Reading the interface of a minibinder for a Janibacter DUF4913 protein

A phenylalanine on one of the target's helices marks this binding site, with other hydrophobic side chains, charged residues and loops around it. The target is a DUF4913 domain-containing protein from Janibacter, possibly just one domain of it, and a 63-residue minibinder faces it with two helices. All structures and outcomes here come from computation, and none has been measured.

Target sequence: MSQTDWTQEIADPATDEDGEASPGLAFTSLPSFVEDFLLQVCLQHPVEKWCSKWWDHEEAVLRLEALWDAFEAMRTDPGTGTATWIRDFLDPTIASLTSESSSPFRQCDPRRGAHSVDPRLPTVAPPVGMFVVHKLARSDEESVGPTQDGEHHRGDADQEG

Starting binder: SFERIFRVFEDEFLAHRRWYLAKVASGADPPSEQDRRDYEHFRSLYLFFKRMYEAYLAARRAS

Co-folded model of the target and the binder:
């Protein structure tokens, strides 16, 4: 929900000004990047395995967020950034998400509305103390679980007290 | 919108094409085989997007 008001248009700083780099994003949200651009333009092959609920597959969301982040970063290099993004990020991501054997979508059938998510792998917690545990500031975003990297490093000065 | 997204992608392709053609013209640093493949791939995507955009515009007029 606080998807942030994705309905709010970019009030865009972007772009009207010729001759200046535009610092604004080309897409205002991951769904707009995926649904308005990636699925319409970049998938030129029949892809029967693309799940219509792609956003419910955690692996897909992770890969697509990384793809979108790379697009926005690399397109600022005029001339070669987007071409490099196509080769080094777009093509491998599409290959992963449409692989017959390993795609997270492989058990879905969008034409019949079937949707299935792989179960999480079982784990056993490691023994306490085996790994360093870094402090977070009191989860000062109570809410935002991690969001964007939200590590709030207000260091608590002193923890060994 | 779809038009805005197309313009972004078109501007990026045209910038890449200027870079590529300048490299072809330079003589001293000609495009590599990878540069040529990257250009052809980007151009293929751009032409596909352009056809989709034109179809989108035609559908809007017909509705």

Each variant changes the binder and is compared with the baseline, the best design so far.

1. Q: What happens when Ile5 goes to Trp? A: Predicted binding is much weaker. Ile5, on the first helix, nestles against the target's Phe27, Asp36 and Phe37, whereas the Trp variant has no reliable placement. The large indole probably does not fit there.

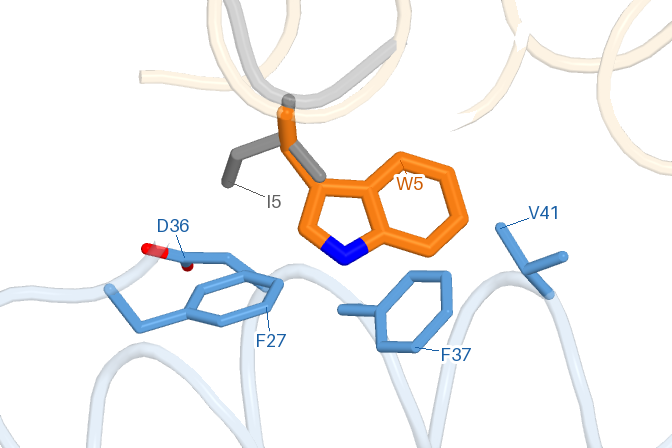
Ile5 to Trp laid onto the baseline pose near target Phe27, Asp36 and Phe37, with the old side chain gray, the new one orange and target residues blue. Throughout, dashed lines are the polar contacts of just the one model drawn; the description keeps to bonds found in a majority of the models.

2. Q: How do Phe48 to Leu and Phe49 to Met fare together? A: They are predicted to weaken binding greatly. On the second helix, Leu48 only grazes the target's Val41 and Gln44, which Phe48 lay against. Met49 still meets target Phe37 and Val41, though perhaps less snugly than a ring. Either replacement could be responsible.

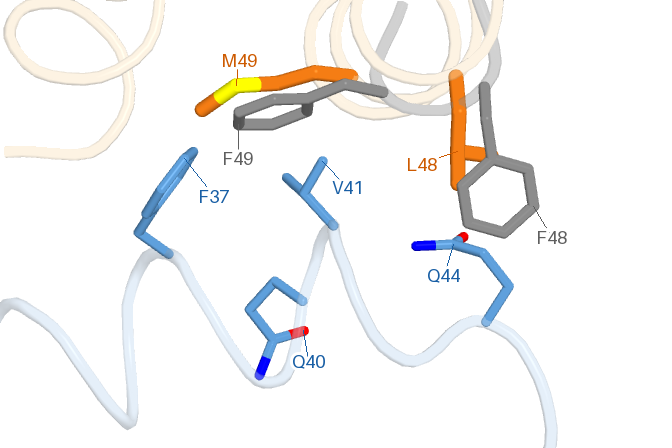
Phe48 to Leu and Phe49 to Met beside target Phe37, Val41 and Gln44.

3. Q: What about Phe2 to Gly with Leu45 to Gln? A: Predicted binding is far weaker, and the pose becomes uncertain. Phe2 only brushes the target's Asp36, while Leu45 rests on its Gln44 and Ile86. A polar amide may suit Ile86 poorly, but glycine could also loosen the first helix.

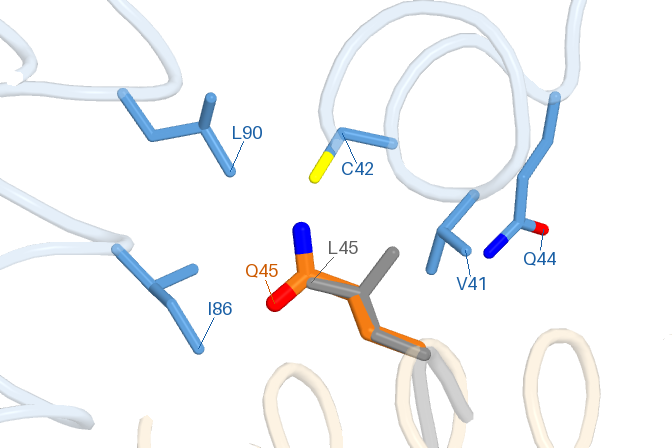
Leu45 to Gln laid onto the baseline pose near target Gln44 and Ile86.

4. Q: What does Phe49 to Val do alone? A: It is predicted to weaken binding sharply. Phe49 covers the target's Phe37 and Val41, and with Val no dependable complex emerges. Valine is hydrophobic too, so the ring's reach and shape probably matter.

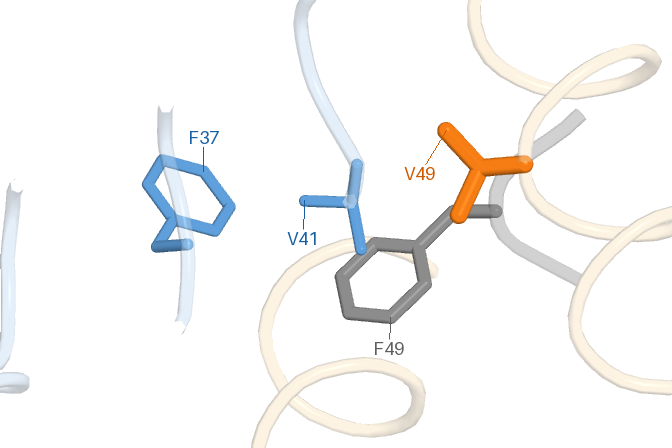
Phe49 to Val beside target Phe37 and Val41.

5. Q: What follows from Phe9 to Val plus Leu45 to Glu? A: Much weaker binding is predicted, with no trustworthy pose. The pair removes a ring from the target's Phe37 and puts a charge where leucine met its Ile86. Both plausibly harm hydrophobic packing, and their effects cannot be separated.

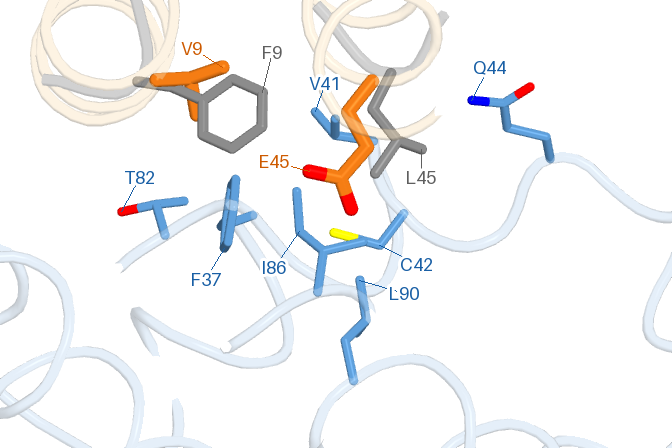
Phe9 to Val and Leu45 to Glu laid onto the baseline pose near target Phe37, Gln44 and Ile86.

6. Q: And Leu45 to Ala by itself? A: Predicted binding is again far weaker, and the binder finds no convincing position. Alanine favors helices and adds no polarity, so the likely cost is losing leucine's bulk against the target's Gln44 and Ile86.

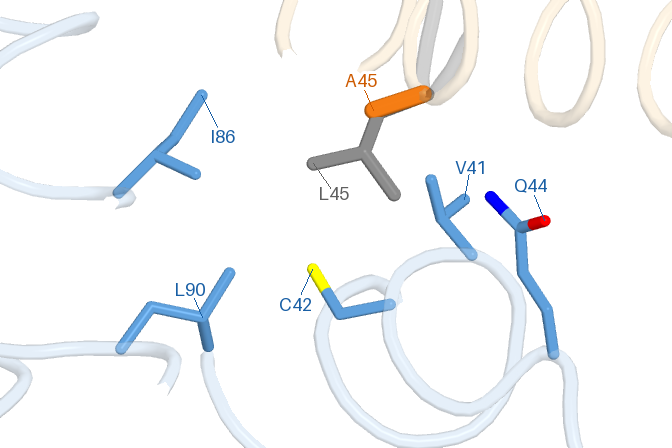
Leu45 to Ala laid onto the baseline pose near target Gln44 and Ile86.

7. Q: How does Gln34 to Tyr turn out? A: The replacement is predicted to weaken binding greatly. Gln34, on the second helix, lies against the target's Arg87. Tyrosine can stack with arginine, yet this variant has no reliable pose, perhaps because a rigid ring cannot adapt as glutamine does.

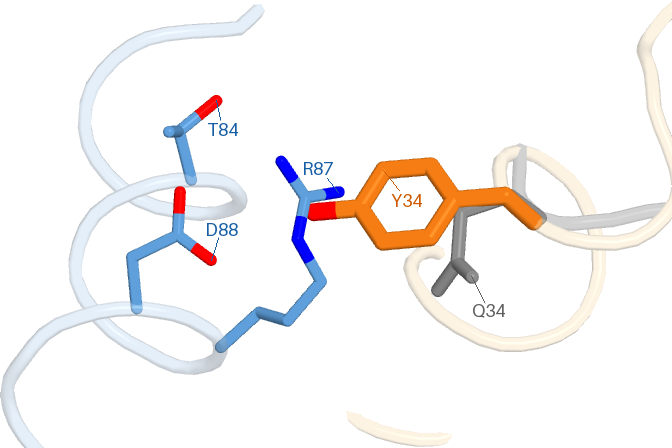
Gln34 to Tyr laid onto the baseline pose near target Arg87.

8. Q: What is the effect of Ile5 to Gly? A: Predicted binding is about the same, so the baseline stays. Gly5 scarcely reaches the target's Asp36, Phe37 and Val41, but other contacts shift. The binder's Ser1 backbone hydrogen-bonds to target Asp36, its Phe2 meets Gln40, and its Val8 meets Phe27. Meanwhile, binder Arg4 loses its hydrogen bond to the Leu25 backbone, and binder His41 and Phe48 leave Ile86 and Val41, respectively. The gains may offset the losses.

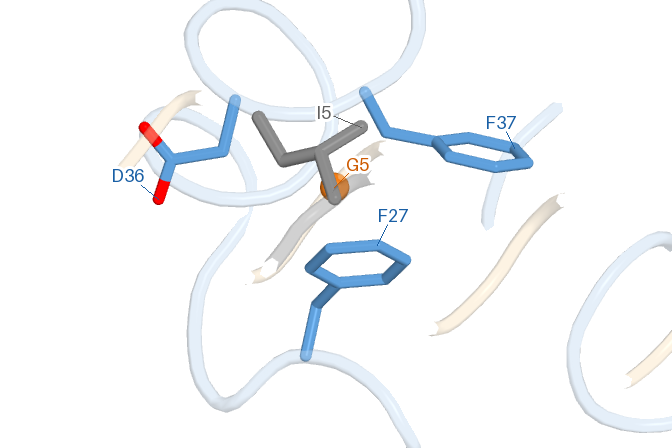
Ile5 to Gly, with the old binder laid onto the new pose, near target Phe27, Asp36 and Phe37.

9. Q: What comes of His16 to Ser with Gln34 to Leu? A: Predicted binding is much weaker, and the placement is doubtful. His16 hydrogen-bonds to the backbone of the target's Gly79 and touches that residue and Ala83. Serine may be too short for this, while leucine removes a polar group beside target Arg87. Neither is tested alone.

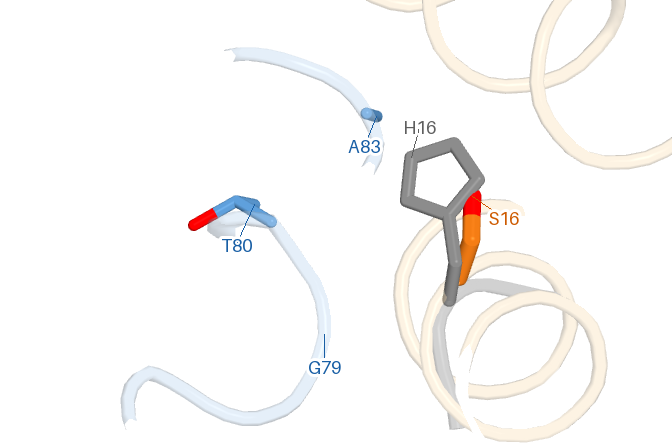
His16 to Ser laid onto the baseline pose near target Gly79 and Ala83.

10. Q: How about Ile5 to Tyr and His41 to Thr? A: Together they are predicted to weaken binding severely, leaving no credible pose. Tyrosine may crowd the target's Phe27 and Phe37, as suspected for tryptophan. Threonine may also fall short of target Ile86 and Asp91, which His41 reaches through packing and a hydrogen bond, respectively.

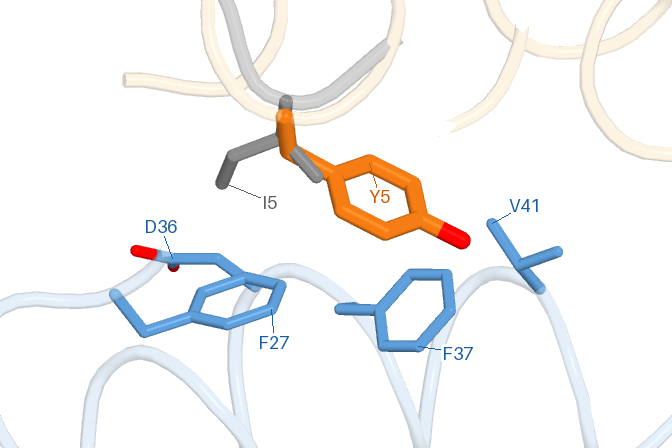
Ile5 to Tyr laid onto the baseline pose near target Phe27, Asp36 and Phe37.

11. Q: What happens with Asp38 to Trp? A: Far weaker binding is predicted, without a settled pose. Asp38, on the second helix, forms a salt bridge with the target's Arg87. Tryptophan removes the negative charge and adds bulk, and either could explain the result.

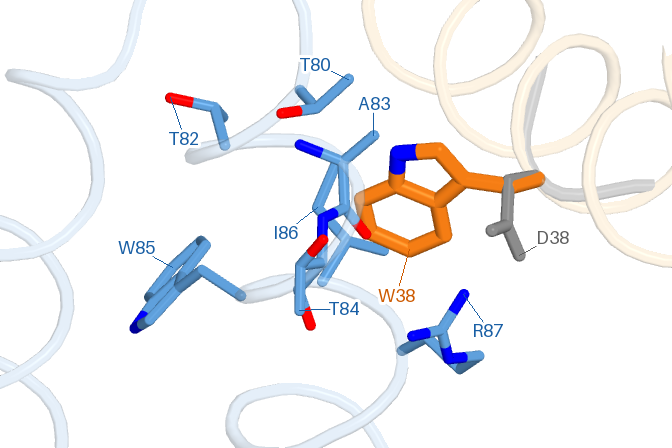
Asp38 to Trp laid onto the baseline pose near target Ala83, Thr84 and Arg87.

12. Q: What does His41 to Met do? A: Predicted binding weakens greatly, and the complex cannot be modelled with confidence. Methionine could plausibly lie against the target's Ile86, but its side chain cannot donate a hydrogen bond to Asp91. That suggests histidine's polar ring matters.

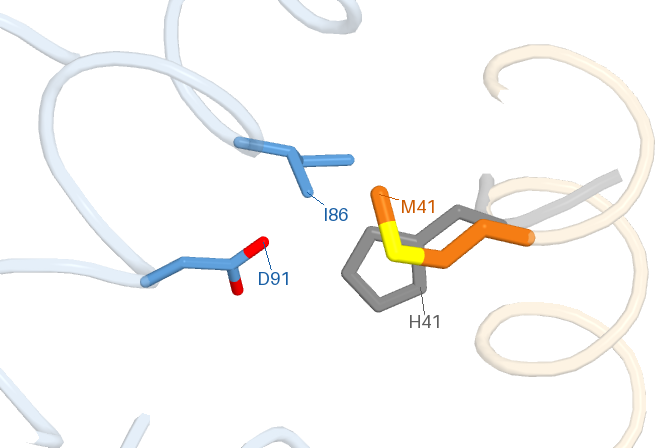
His41 to Met laid onto the baseline pose near target Ile86 and Asp91.

13. Q: What about Val8 to Ile? A: It is predicted to strengthen binding, and this variant becomes the baseline. Both side chains sit on the first helix against Ala26, in a target loop. The contacts alone do not explain the gain, though the extra carbon may fill the space better.

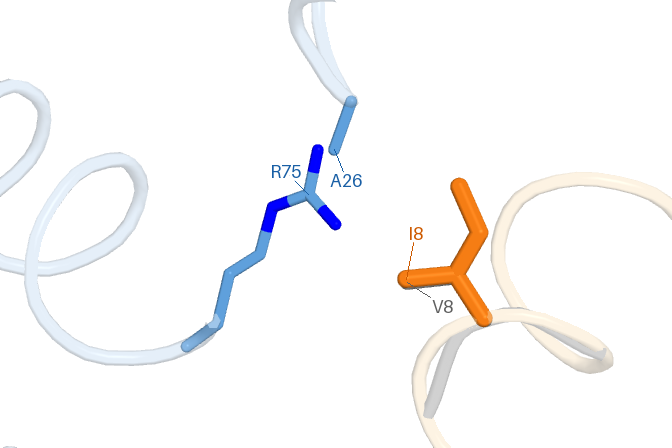
Val8 to Ile, with the old binder laid onto the new pose, near target Ala26 and Arg75.

14. Q: With Ile8 in place, how do Glu12 to Phe and Phe49 to Leu fare? A: Predicted binding is much weaker, with no dependable pose. Glu12 makes a salt bridge with the target's Arg75 and a hydrogen bond with its Thr82, and phenylalanine can make neither. Leu49 also removes the ring facing target Phe37 and Val41, so both may contribute.

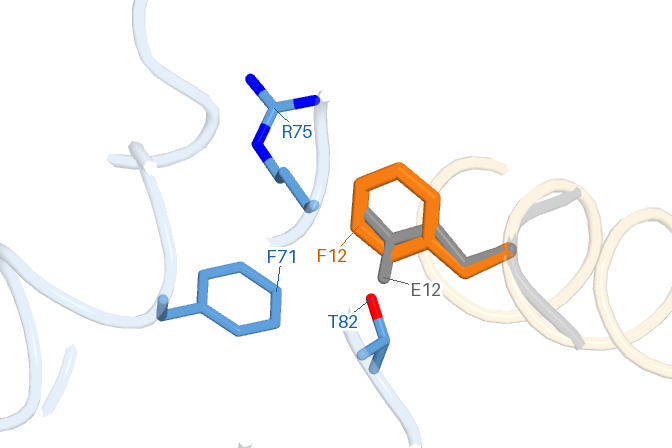
Glu12 to Phe laid onto the baseline pose near target Phe71, Arg75 and Thr82.

15. Q: What follows from Arg4 to Met with Glu12 to Tyr? A: The pair is predicted to weaken binding greatly, and the binder's position becomes unclear. Arg4 hydrogen-bonds to the target backbone at Leu25 and Ala26, which a methionine side chain cannot do. Tyrosine offers a hydroxyl but no charge for target Arg75. Either loss could account for the result.

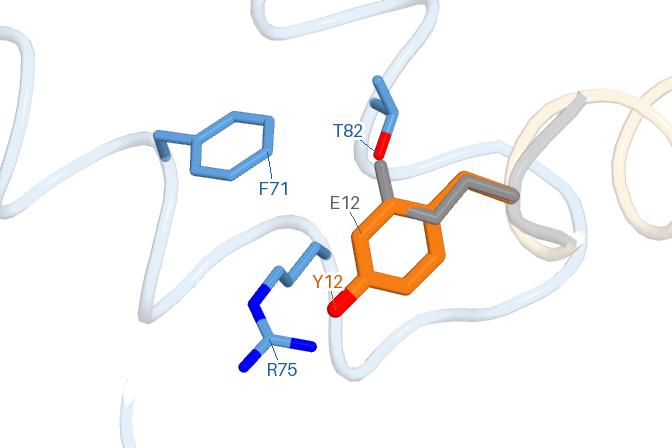
Glu12 to Tyr laid onto the baseline pose near target Phe71, Arg75 and Thr82.

16. Q: How do Asp38 to Gln and Arg43 to Lys turn out? A: Predicted binding is far weaker, and no reliable pose is found. Arg43 has no lasting target contact, and lysine keeps its charge. Losing Asp38's salt bridge to target Arg87 is therefore the likelier cause, although it is not isolated.

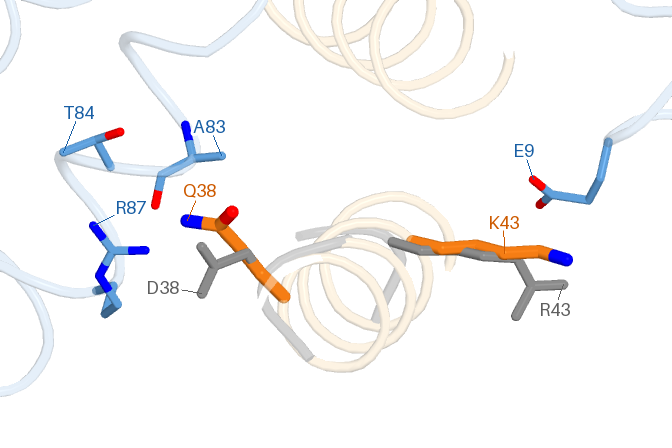
Asp38 to Gln and Arg43 to Lys laid onto the baseline pose, with target Glu9, Ala83 and Arg87 drawn.

17. Q: What comes of Phe48 to Gly with Met52 to Asn? A: Predicted binding is stronger, and both replacements enter the baseline. Gly48 gives up the contacts with target Val41 and Gln44, while Asn52 hydrogen-bonds to the backbone of target Gln40, a residue Met52 simply leaned on. Binder Phe2, Phe9 and His41 gain packing against target Gln40, Val41 and Asp91, respectively, and Leu45 leaves Gln44. The new bond or a slight reseating may help, but neither replacement can be credited alone.

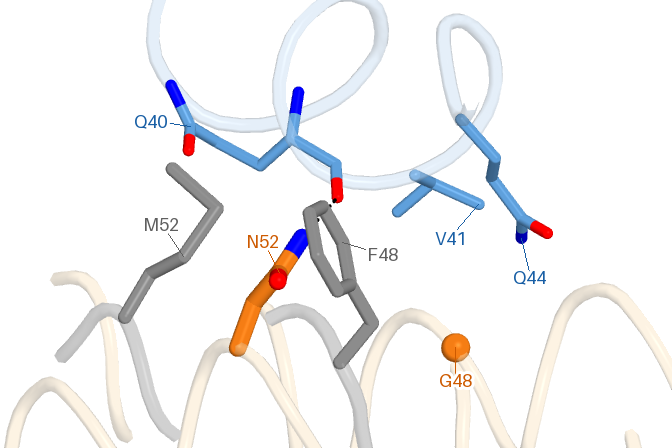
Phe48 to Gly and Met52 to Asn beside target Gln40, Val41 and Gln44.

The best design overall carries Val8 to Ile, Phe48 to Gly and Met52 to Asn. Its modelled interface is confident, and its predicted binding is stronger than the starting binder's.

Final binder: SFERIFRIFEDEFLAHRRWYLAKVASGADPPSEQDRRDYEHFRSLYLGFKRNYEAYLAARRAS

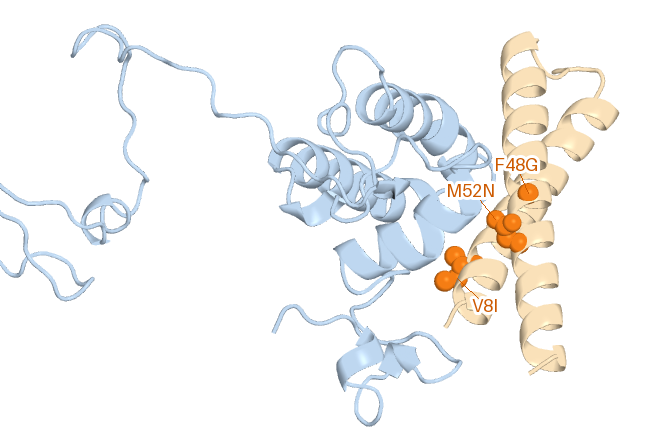
The final complex, with the target pale blue, the binder pale orange and side chains that differ from the start as orange spheres.

For the target's hydrophobic surface, the predictions favor a phenylalanine at binder position 49 against Phe37 and Val41, a leucine at 45 against Ile86, and isoleucine over valine at 8 against Ala26. Binder Phe9, Trp19 and Phe42 also line the interface, though none is tested alone.

For its polar groups, they favor keeping binder Asp38 and Gln34 at Arg87, His41 at Asp91, and Glu12 at Arg75 and Thr82. Binder Arg4, His16 and Asn52 reach the target backbone. The evidence for these three and for Glu12 comes only from paired replacements.

The predictions argue against large rings at binder positions 5 and 34, smaller side chains at 45 and 49, and removing the acids that face the target's arginines. Not every contact needs keeping: position 5 tolerates glycine, and so does 48 when paired with Asn52.